# Design review: a minibinder on the hydrophobic face of RfaH

The surface covered by this binder was a largely hydrophobic face of RfaH, a transcription antitermination protein from Burkholderiales. It combined a cluster of aromatic side chains with a leucine-rich helix, edged by charged residues. All structures and outcomes here were computed, not measured.

Target sequence: MQPTTDRDTTVWYLIHTKPRQEHIALTNLERQGYTCYLPLLRVEKIRRRKAEVVSEPMFARYLFVRLSTSDNAPSWAPIRSTLGVSQLVRFGTRPAKVEDPLVDLLRNRELAQPTEPLFKPGDTVVITEGPFAGLEAAYQMTDAEQRAMVLLHILSQPVPVKIDAASLRKTG

Starting binder, 64 residues: MTYAERFRAEMRASGPEERRELIRKNNREFLRALKMFVRYIEEHDPETAEKYRRMAEELEKALR

The two are predicted to dock like this:
């Protein structure tokens, strides 16, 4: 049993933005009434020997826009001239339709990222398992696979070691 | 409850082995998304597609 209207013509499409203008394109497309999604990734960056977490576009120069071919839907015409937009991505001559499951996966991944680090650089942590269990270390950073780089002090020498982040406990 | 809220709740409630598996599951879903994204841009932006293809290969090796 389906409704007699084929109103489900609303589909995600892919926007190629001008370099480093992903947020500009996002803002201007949204001001025009389009529903958009710019997936973000949290990235640790080293600046002056200090690690900090910043948000960057997950895919540089790309964002998603939800468009419809319905007669009642907003025209697509303004997209090409929107500030920050380079083009609507195409497969050959037709706009590239993006399957809803792709966008759902990206959104779920983005929302699953911690809004705060579990640990901060310099935190004293205790290793809870493995050959280094029971030792204290100084937390440095965690990679995308949740492996933490810590500094152990063995015989007064700092030794960098990668430990599963799940095996660390912060000492209060 | 959203997927992210559920994921974070399971991480807090789980021991180290369960946490490791949850992280691997999340990364497998991201690998799938990354491969799909490459397909969408490879005709139009082959240089960027190659960058993300290499990233997908590295992630896949890490996940075995």
């Amino acid at each position: 049993m389906q409704p007699t209207t084929d109103r489900d013509t609303t589909v995600w499409y892919l926007i190629h933005t001008k370099p480093r203008q992903e947020h500009i394109a996002l803002t201007n497309l949204e001001r025009q009434g389009y529903t958009c999604y710019l997936p973000l990734l949290r990235v640790e960056k080293i600046r002056r020997r200090k690690a900090e977490v910043v948000s960057e576009p997950m895919f540089a120069r790309y964002l998603f826009v939800r468009l419809s071919t319905s007669d009642n839907a907003p025209s697509w015409a303004p997209i090409r001239s929107t500030l920050g937009v380079s083009q609507l991505v195409r497969f050959g001559t037709r706009p590239a339709k993006v399957e809803d499951p792709l966008v759902d996966l990206l959104r779920n991944r983005e929302l699953a990222q911690p809004t705060e680090p579990l640990f901060k650089p310099g935190d004293t942590v205790v290793i809870t398992e493995g050959p280094f269990a029971g030792l204290e270390a100084a937390y440095q950073m965690t990679d995308a696979e949740q492996r933490a780089m810590v500094l152990l002090h063995i015989l007064s020498q700092p030794v960098p070691v990668k430990i599963d982040a799940a095996s660390l406990r912060k000492t209060g | 409850m959203t997927y992210a809220e559920r994921f974070r709740a399971e991480m807090r409630a789980s021991g180290p082995e369960e946490r490791r598996e949850l992280i691997r599951k999340n990364n497998r879903e991201f690998l799938r998304a990354l491969k799909m994204f490459v397909r969408y841009i490879e005709e139009h932006d082959p240089e960027t597609a190659e960058k993300y293809r290499r990233m997908a290969e590295e992630l896949e090796k890490a996940l075995r």

The binder's second helix supplied most of the starting interface, running from target Arg109 past Leu105 and Leu102 to Phe59, Tyr62 and Phe91. Its first helix lay against target Leu111 and Ala112. Each mutant was made from, and compared with, the best design so far, and only improvements were carried forward.

## The second helix and its flanks

Once N26F, E29L and Y40L were introduced, the binder was predicted to bind more tightly. Binder Phe26 gave up hydrogen bonds to target Arg109 but packed against it and Ala112, while binder Leu29 offered target Leu105 a nonpolar partner. Binder Leu40 kept target Val98 and reached Leu14, losing the tyrosine's other contacts. Better hydrophobic matching probably helped, although the pose also shifted. All three replacements were kept.

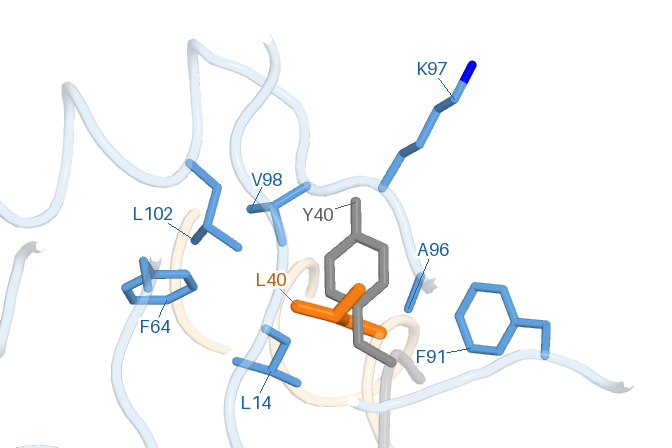
Y40L near target Leu14, Phe91 and Val98, with the old side chain gray, the new one orange and target residues blue. Dashes in these pictures mark polar contacts in a single prediction; the text counts only contacts that most of the models share.

For F26H with F30L, the prediction was roughly flat. Binder His26 exchanged contact with target Ala112 for a hydrogen bond to the Arg109 backbone. Binder Leu30 lost target Leu106 but held Met58 and Arg109, which may have been enough. Both phenylalanines stayed.

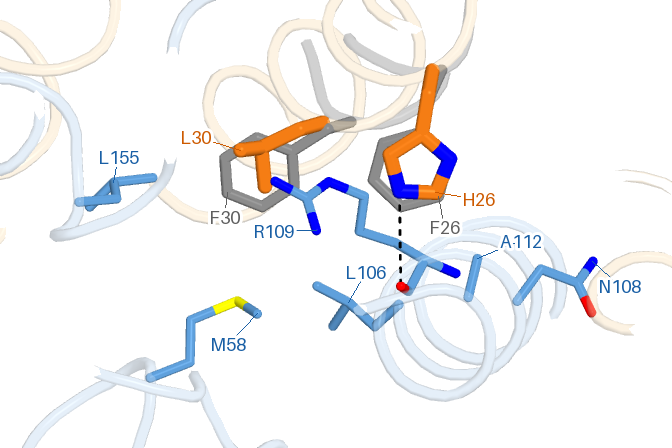
F30L and F26H near target Met58, Leu106, Arg109 and Ala112.

A4L with M36R weakened predicted binding. On the first helix, binder Leu4 lost the alanine's contact with target Leu111. Binder Arg36 stayed against target Leu102 and added a salt bridge to Glu99, which apparently did not compensate.

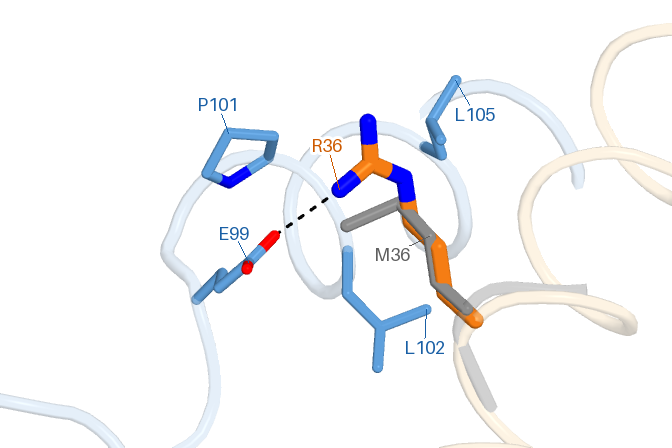
M36R near target Glu99, Pro101 and Leu102.

For R32Y, A33E and I41Y, modelled binding was far lower, and the binder could not be placed reliably. Binder Arg32 had rested on target Leu105, and binder Ile41 on target Tyr62. Binder Ala33 had fitted against target Leu105 and Leu106, where burying a carboxylate would plausibly be costly.

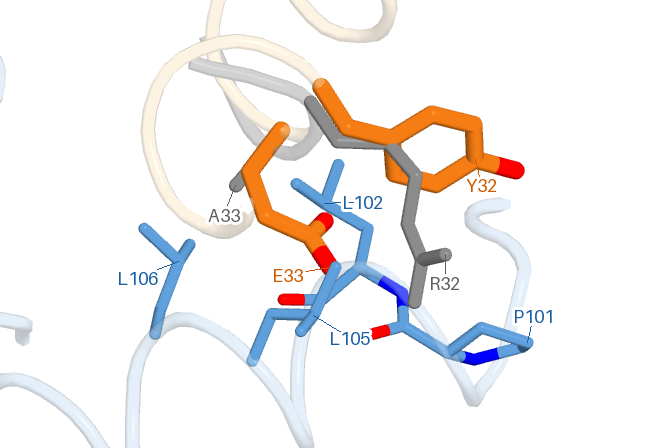
A33E and R32Y laid onto the earlier pose, near target Leu102, Leu105 and Leu106.

F30E, F37L and H44S made the binder bind far worse in the prediction. Binder Glu30 formed a salt bridge with target Arg109 but left Met58 and Leu106. Binder Leu37 gained target Leu14 while losing Tyr62 and Phe64, and binder Ser44 lacked the histidine's hydrogen bond to target His16. The smaller side chains probably left the surface poorly filled.

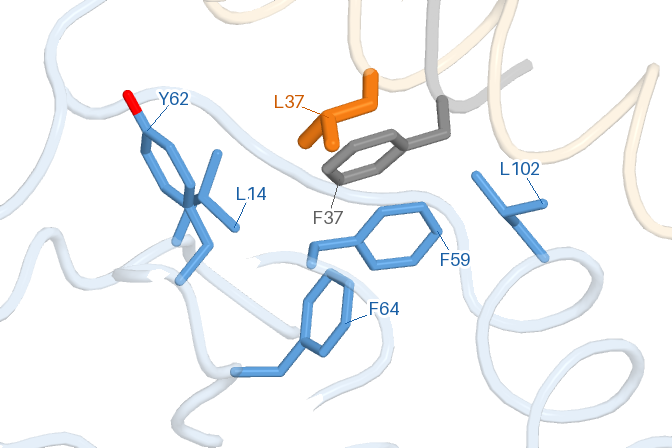
F37L among target Leu14, Phe59, Tyr62 and Phe64.

The predicted effect of F37Y with I41A was a large reduction in binding, with no dependable pose. Binder Phe37 had nestled among target Phe59, Tyr62 and Phe64, where an added hydroxyl may have lacked room or a partner. Shortening binder Ile41 probably also removed packing against target Tyr62.

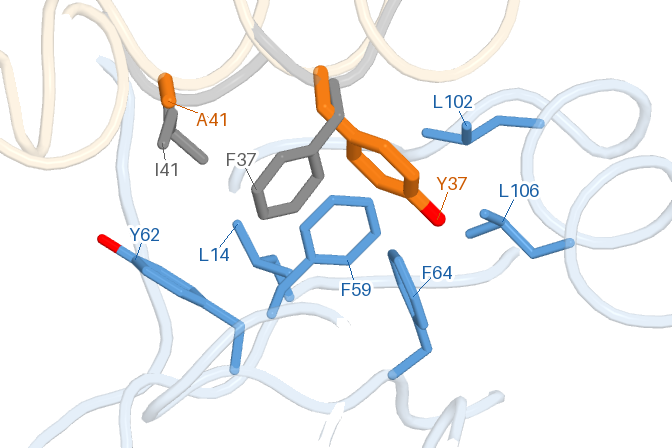
F37Y and I41A laid onto the earlier pose, near target Phe59, Tyr62 and Phe64.

Once F26Y, A33I and H44L were introduced, the binder was expected to bind far more loosely. Binder Tyr26 added a hydrogen bond to the target Arg109 backbone, whereas binder position 44 lost its bond to target His16. Binder Ile33 newly reached target Phe59 and Leu102, but its branched side chain may have crowded a close fit.

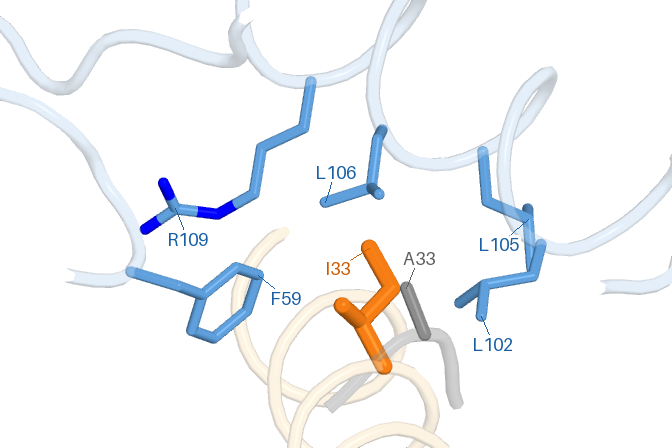
A33I among target Phe59, Leu102, Leu105 and Leu106.

With F30A, F37R and L40K, computed binding was sharply down, and no reliable pose emerged. The original side chains had covered target Met58, the aromatic cluster and Val98, respectively. Truncating one and charging the others probably dismantled the hydrophobic center of the interface.

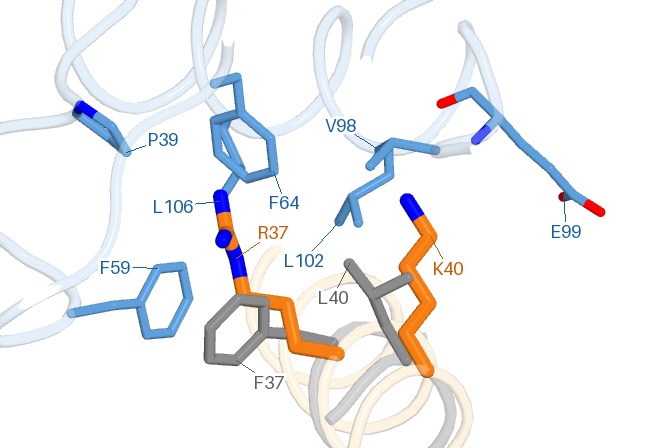
F37R and L40K laid onto the earlier pose, near target Phe59, Phe64 and Val98.

## The binder's loop and adjoining helices

P16S with R20K improved predicted binding, and both were kept. Neither new residue held a steady target contact, and binder Arg20's salt bridge to target Glu129 disappeared. The pose shifted: the first helix left target Asn108, Leu111 and Ala112, and binder Tyr3 found target Leu41. In the binder's loop, Arg12 bonded to the target Ala166 backbone and Ala13 reached target Phe119. The benefit seemed indirect, perhaps arising from a loop freed of proline.

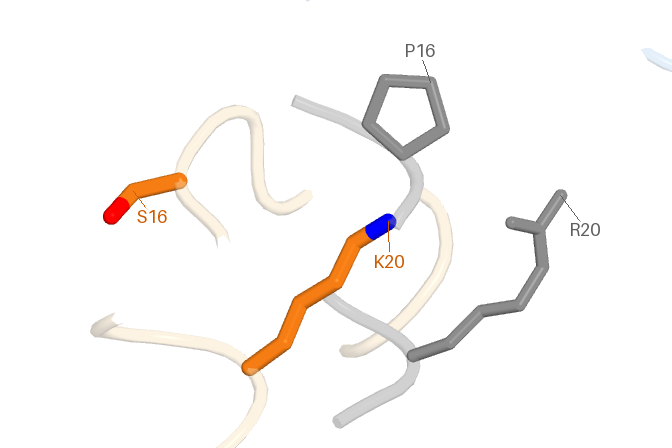
R20K and P16S, with the old binder laid onto the new pose and no target residue close enough to draw.

For E10K, G15S and F30I, predicted binding was lower. Binder position 10 lost target Leu118, position 15 lost its faint contacts, and Ile30 no longer reached target Met58. The pose moved, undoing the recent contacts of binder Tyr3, Arg12 and Ala13, possibly because the loop had relied on glycine's flexibility.

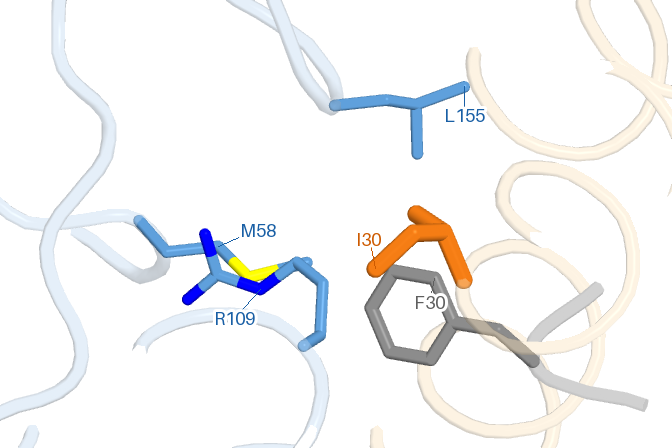
F30I near target Met58 and Arg109, with the old binder laid onto the new pose.

R12P, S14D and F37Y made modelled binding far worse and left the pose uncertain. Binder Arg12 had engaged target Ala166 and Arg169, while binder Ser14 had only grazed target Lys170. Proline may have distorted the loop, and a hydroxyl in the aromatic cluster was again suspect.

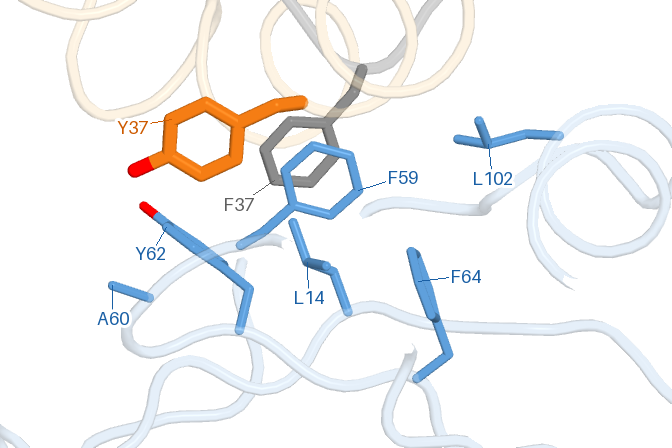
F37Y laid onto the earlier pose, among target Phe59, Tyr62 and Phe64.

The computed effect of A9G with M36F was a reduction in binding. Binder Gly9 lost a marginal contact with target Leu118 and may have loosened the first helix. Binder Phe36 kept target Leu102 but lost Pro101, and neighboring binder Phe37 lost target Phe64, suggesting that a rigid ring fitted less well than methionine.

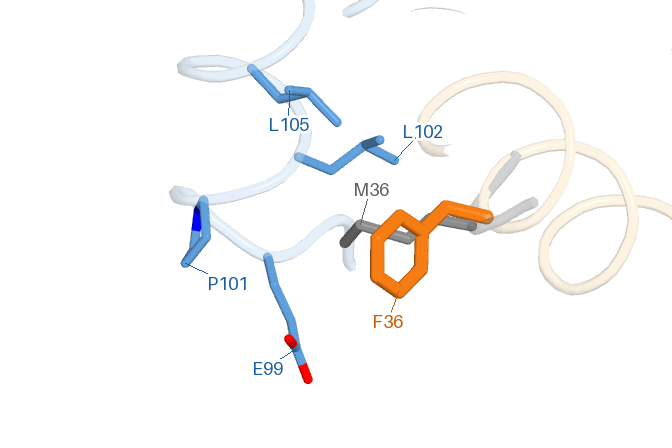
M36F near target Pro101, Leu102 and Leu105.

Once R12K, N27F and M36L were introduced, the binder was predicted to bind more loosely. In a shifted pose, binder Lys12 lacked arginine's hydrogen bond to target Ala166, and binder Phe27 found no steady partner. Binder Leu36 lost target Pro101, perhaps lacking methionine's reach.

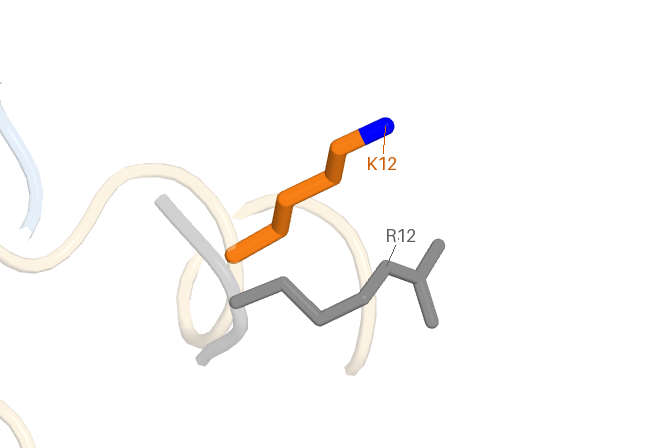
R12K, with the old binder laid onto the new pose and no target residue near enough to show.

With A13L and N27D, expected binding was down. Binder Ala13 had packed against target Leu118 and Phe119 and shared a backbone hydrogen bond with Lys170. Leucine lost these interactions, probably through its bulk. Binder Asp27 made no salt bridge to target Arg109, which the asparagine had brushed.

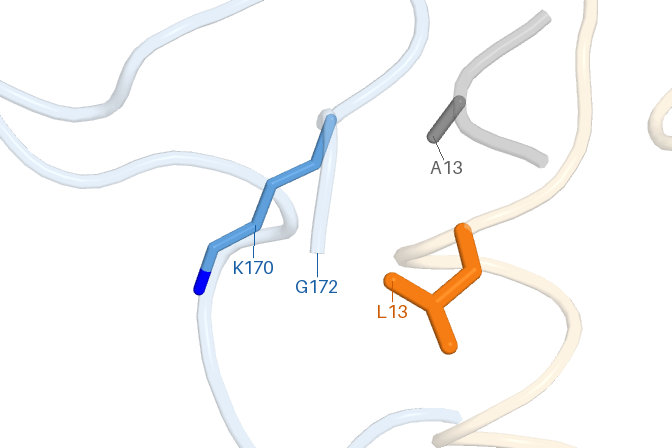
A13L near target Lys170 and Gly172, with the old binder laid onto the new pose.

A13D, A33I and H44S greatly weakened predicted binding. Binder Asp13 retained only glancing contacts, plausibly because charge suited the nonpolar patch poorly. Binder Ser44 lost the bond to target His16. Binder Ile33 again touched more of the target while binder Phe37 lost target Phe64, consistent with the helix being wedged out of place.

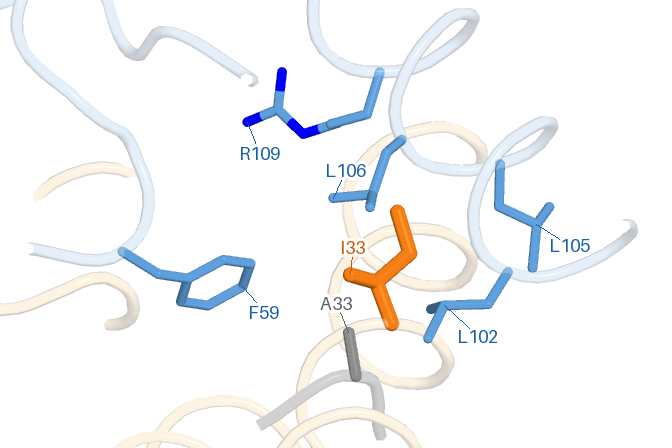
A33I near target Leu102, Leu105, Leu106 and Arg109.

## Both ends of the second helix

For E10A, A13G and I41F, predicted binding was higher, and all three were kept. Binder Phe41 extended the isoleucine's contact with target Tyr62 to Leu14 and Phe91. Binder Ala10 lost target Leu118 and binder Gly13 only skimmed the surface, but the pose shifted so that binder Arg19 lay against target Pro114 and Leu118 and bonded to the Glu116 backbone. Either the fuller aromatic packing or this new anchor could have explained the gain.

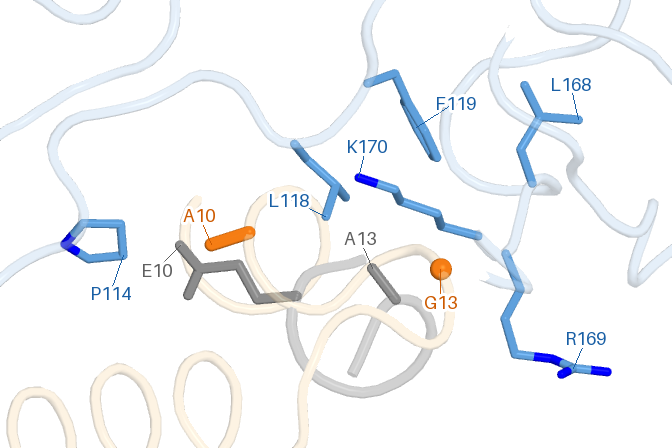
A13G and E10A near target Pro114, Leu118 and Phe119.

R19K, K25L and R32F made computed binding far worse, with no trustworthy pose. Binder Lys25 had been peripheral, and binder Arg32 had lain against target Leu105. Lysine may have failed to reproduce binder Arg19's anchoring, though no contacts were available to confirm this.

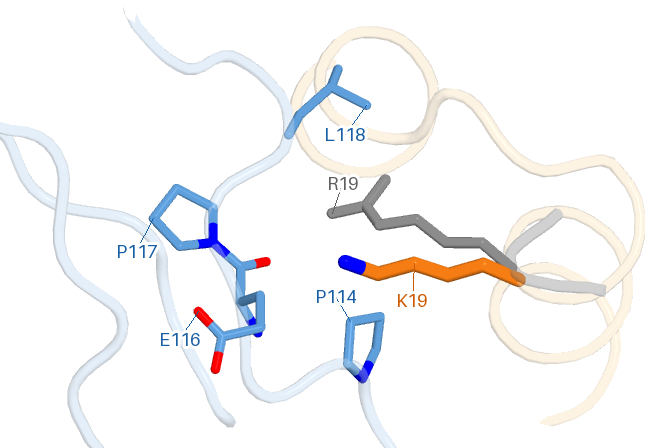
R19K laid onto the earlier pose, near target Pro114, Glu116 and Leu118.

The modelled effect of I23Y, L40R and Y52R was a large reduction in binding, again without a reliable placement. The original residues had covered, in order, target Pro114, the Phe91 and Val98 pair, and Phe59. Arginines were probably poor partners for such nonpolar surfaces.

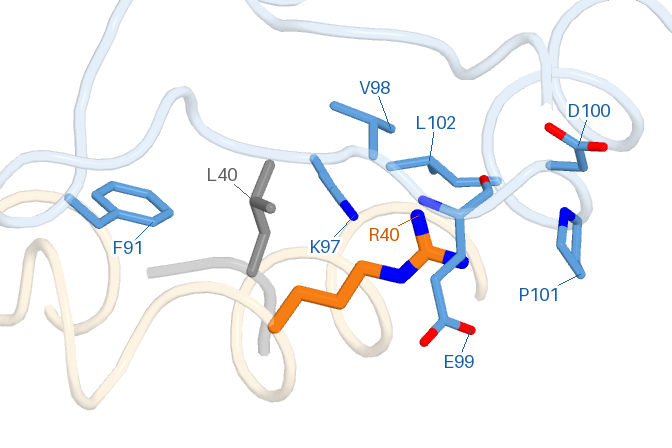
L40R laid onto the earlier pose, near target Phe91, Lys97 and Val98.

Once G13I, L29V and L40F were introduced, the binder was predicted to bind far more loosely. Binder Ile13 packed against target Leu118, Ala165 and Ala166, and binder Phe40 added target Leu14, Ala96 and Lys97. However, binder Val29 lost target Leu111, binder Arg19 lost its hydrogen bond, and binder Leu22 left target Ala112 and Pro114. The added bulk may have unseated the start of the helix.

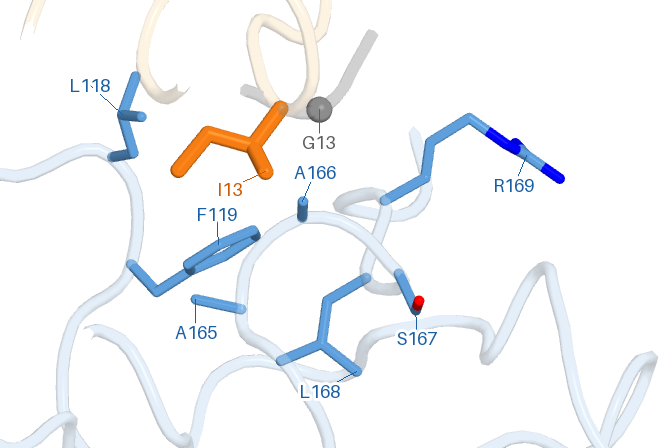
G13I near target Leu118, Phe119, Ala165 and Ala166.

## The whole interface

The best design overall carried E10A, A13G, P16S, R20K, N26F, E29L, Y40L and I41F. It was predicted to bind far better than the start, with a confidently modelled interface.

Final sequence: MTYAERFRAAMRGSGSEERKELIRKFNRLFLRALKMFVRLFEEHDPETAEKYRRMAEELEKALR

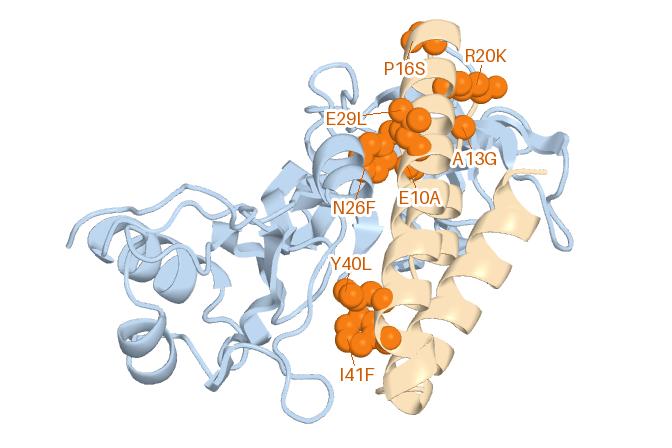
The final complex, with the target pale blue, the binder pale orange and side chains that differ from the start as orange spheres.

The predictions favored a continuous hydrophobic stripe along the binder's second helix. Binder Phe37 and Phe41 filled the aromatic cluster around target Tyr62, and binder Phe26 and Phe30 covered target Met58. Binder Leu29, a small Ala33 and a flexible Met36 followed the target's leucine-rich helix, while binder Leu40 and His44 met target Phe91. At the other end, binder Arg19 anchored to the target backbone, near a loop with a small residue at position 13.

Because replacements always came in groups, individual preferences remained inferences. The predictions argued against replacing binder Phe37, Met36 or His44, enlarging position 13 or 33 beyond alanine, or putting charge at positions 30, 33, 37 or 40. Leucine appeared tolerable at position 30. Overall, they favored nonpolar side chains sized to their sites, since extra contacts and salt bridges repeatedly failed to offset lost packing nearby.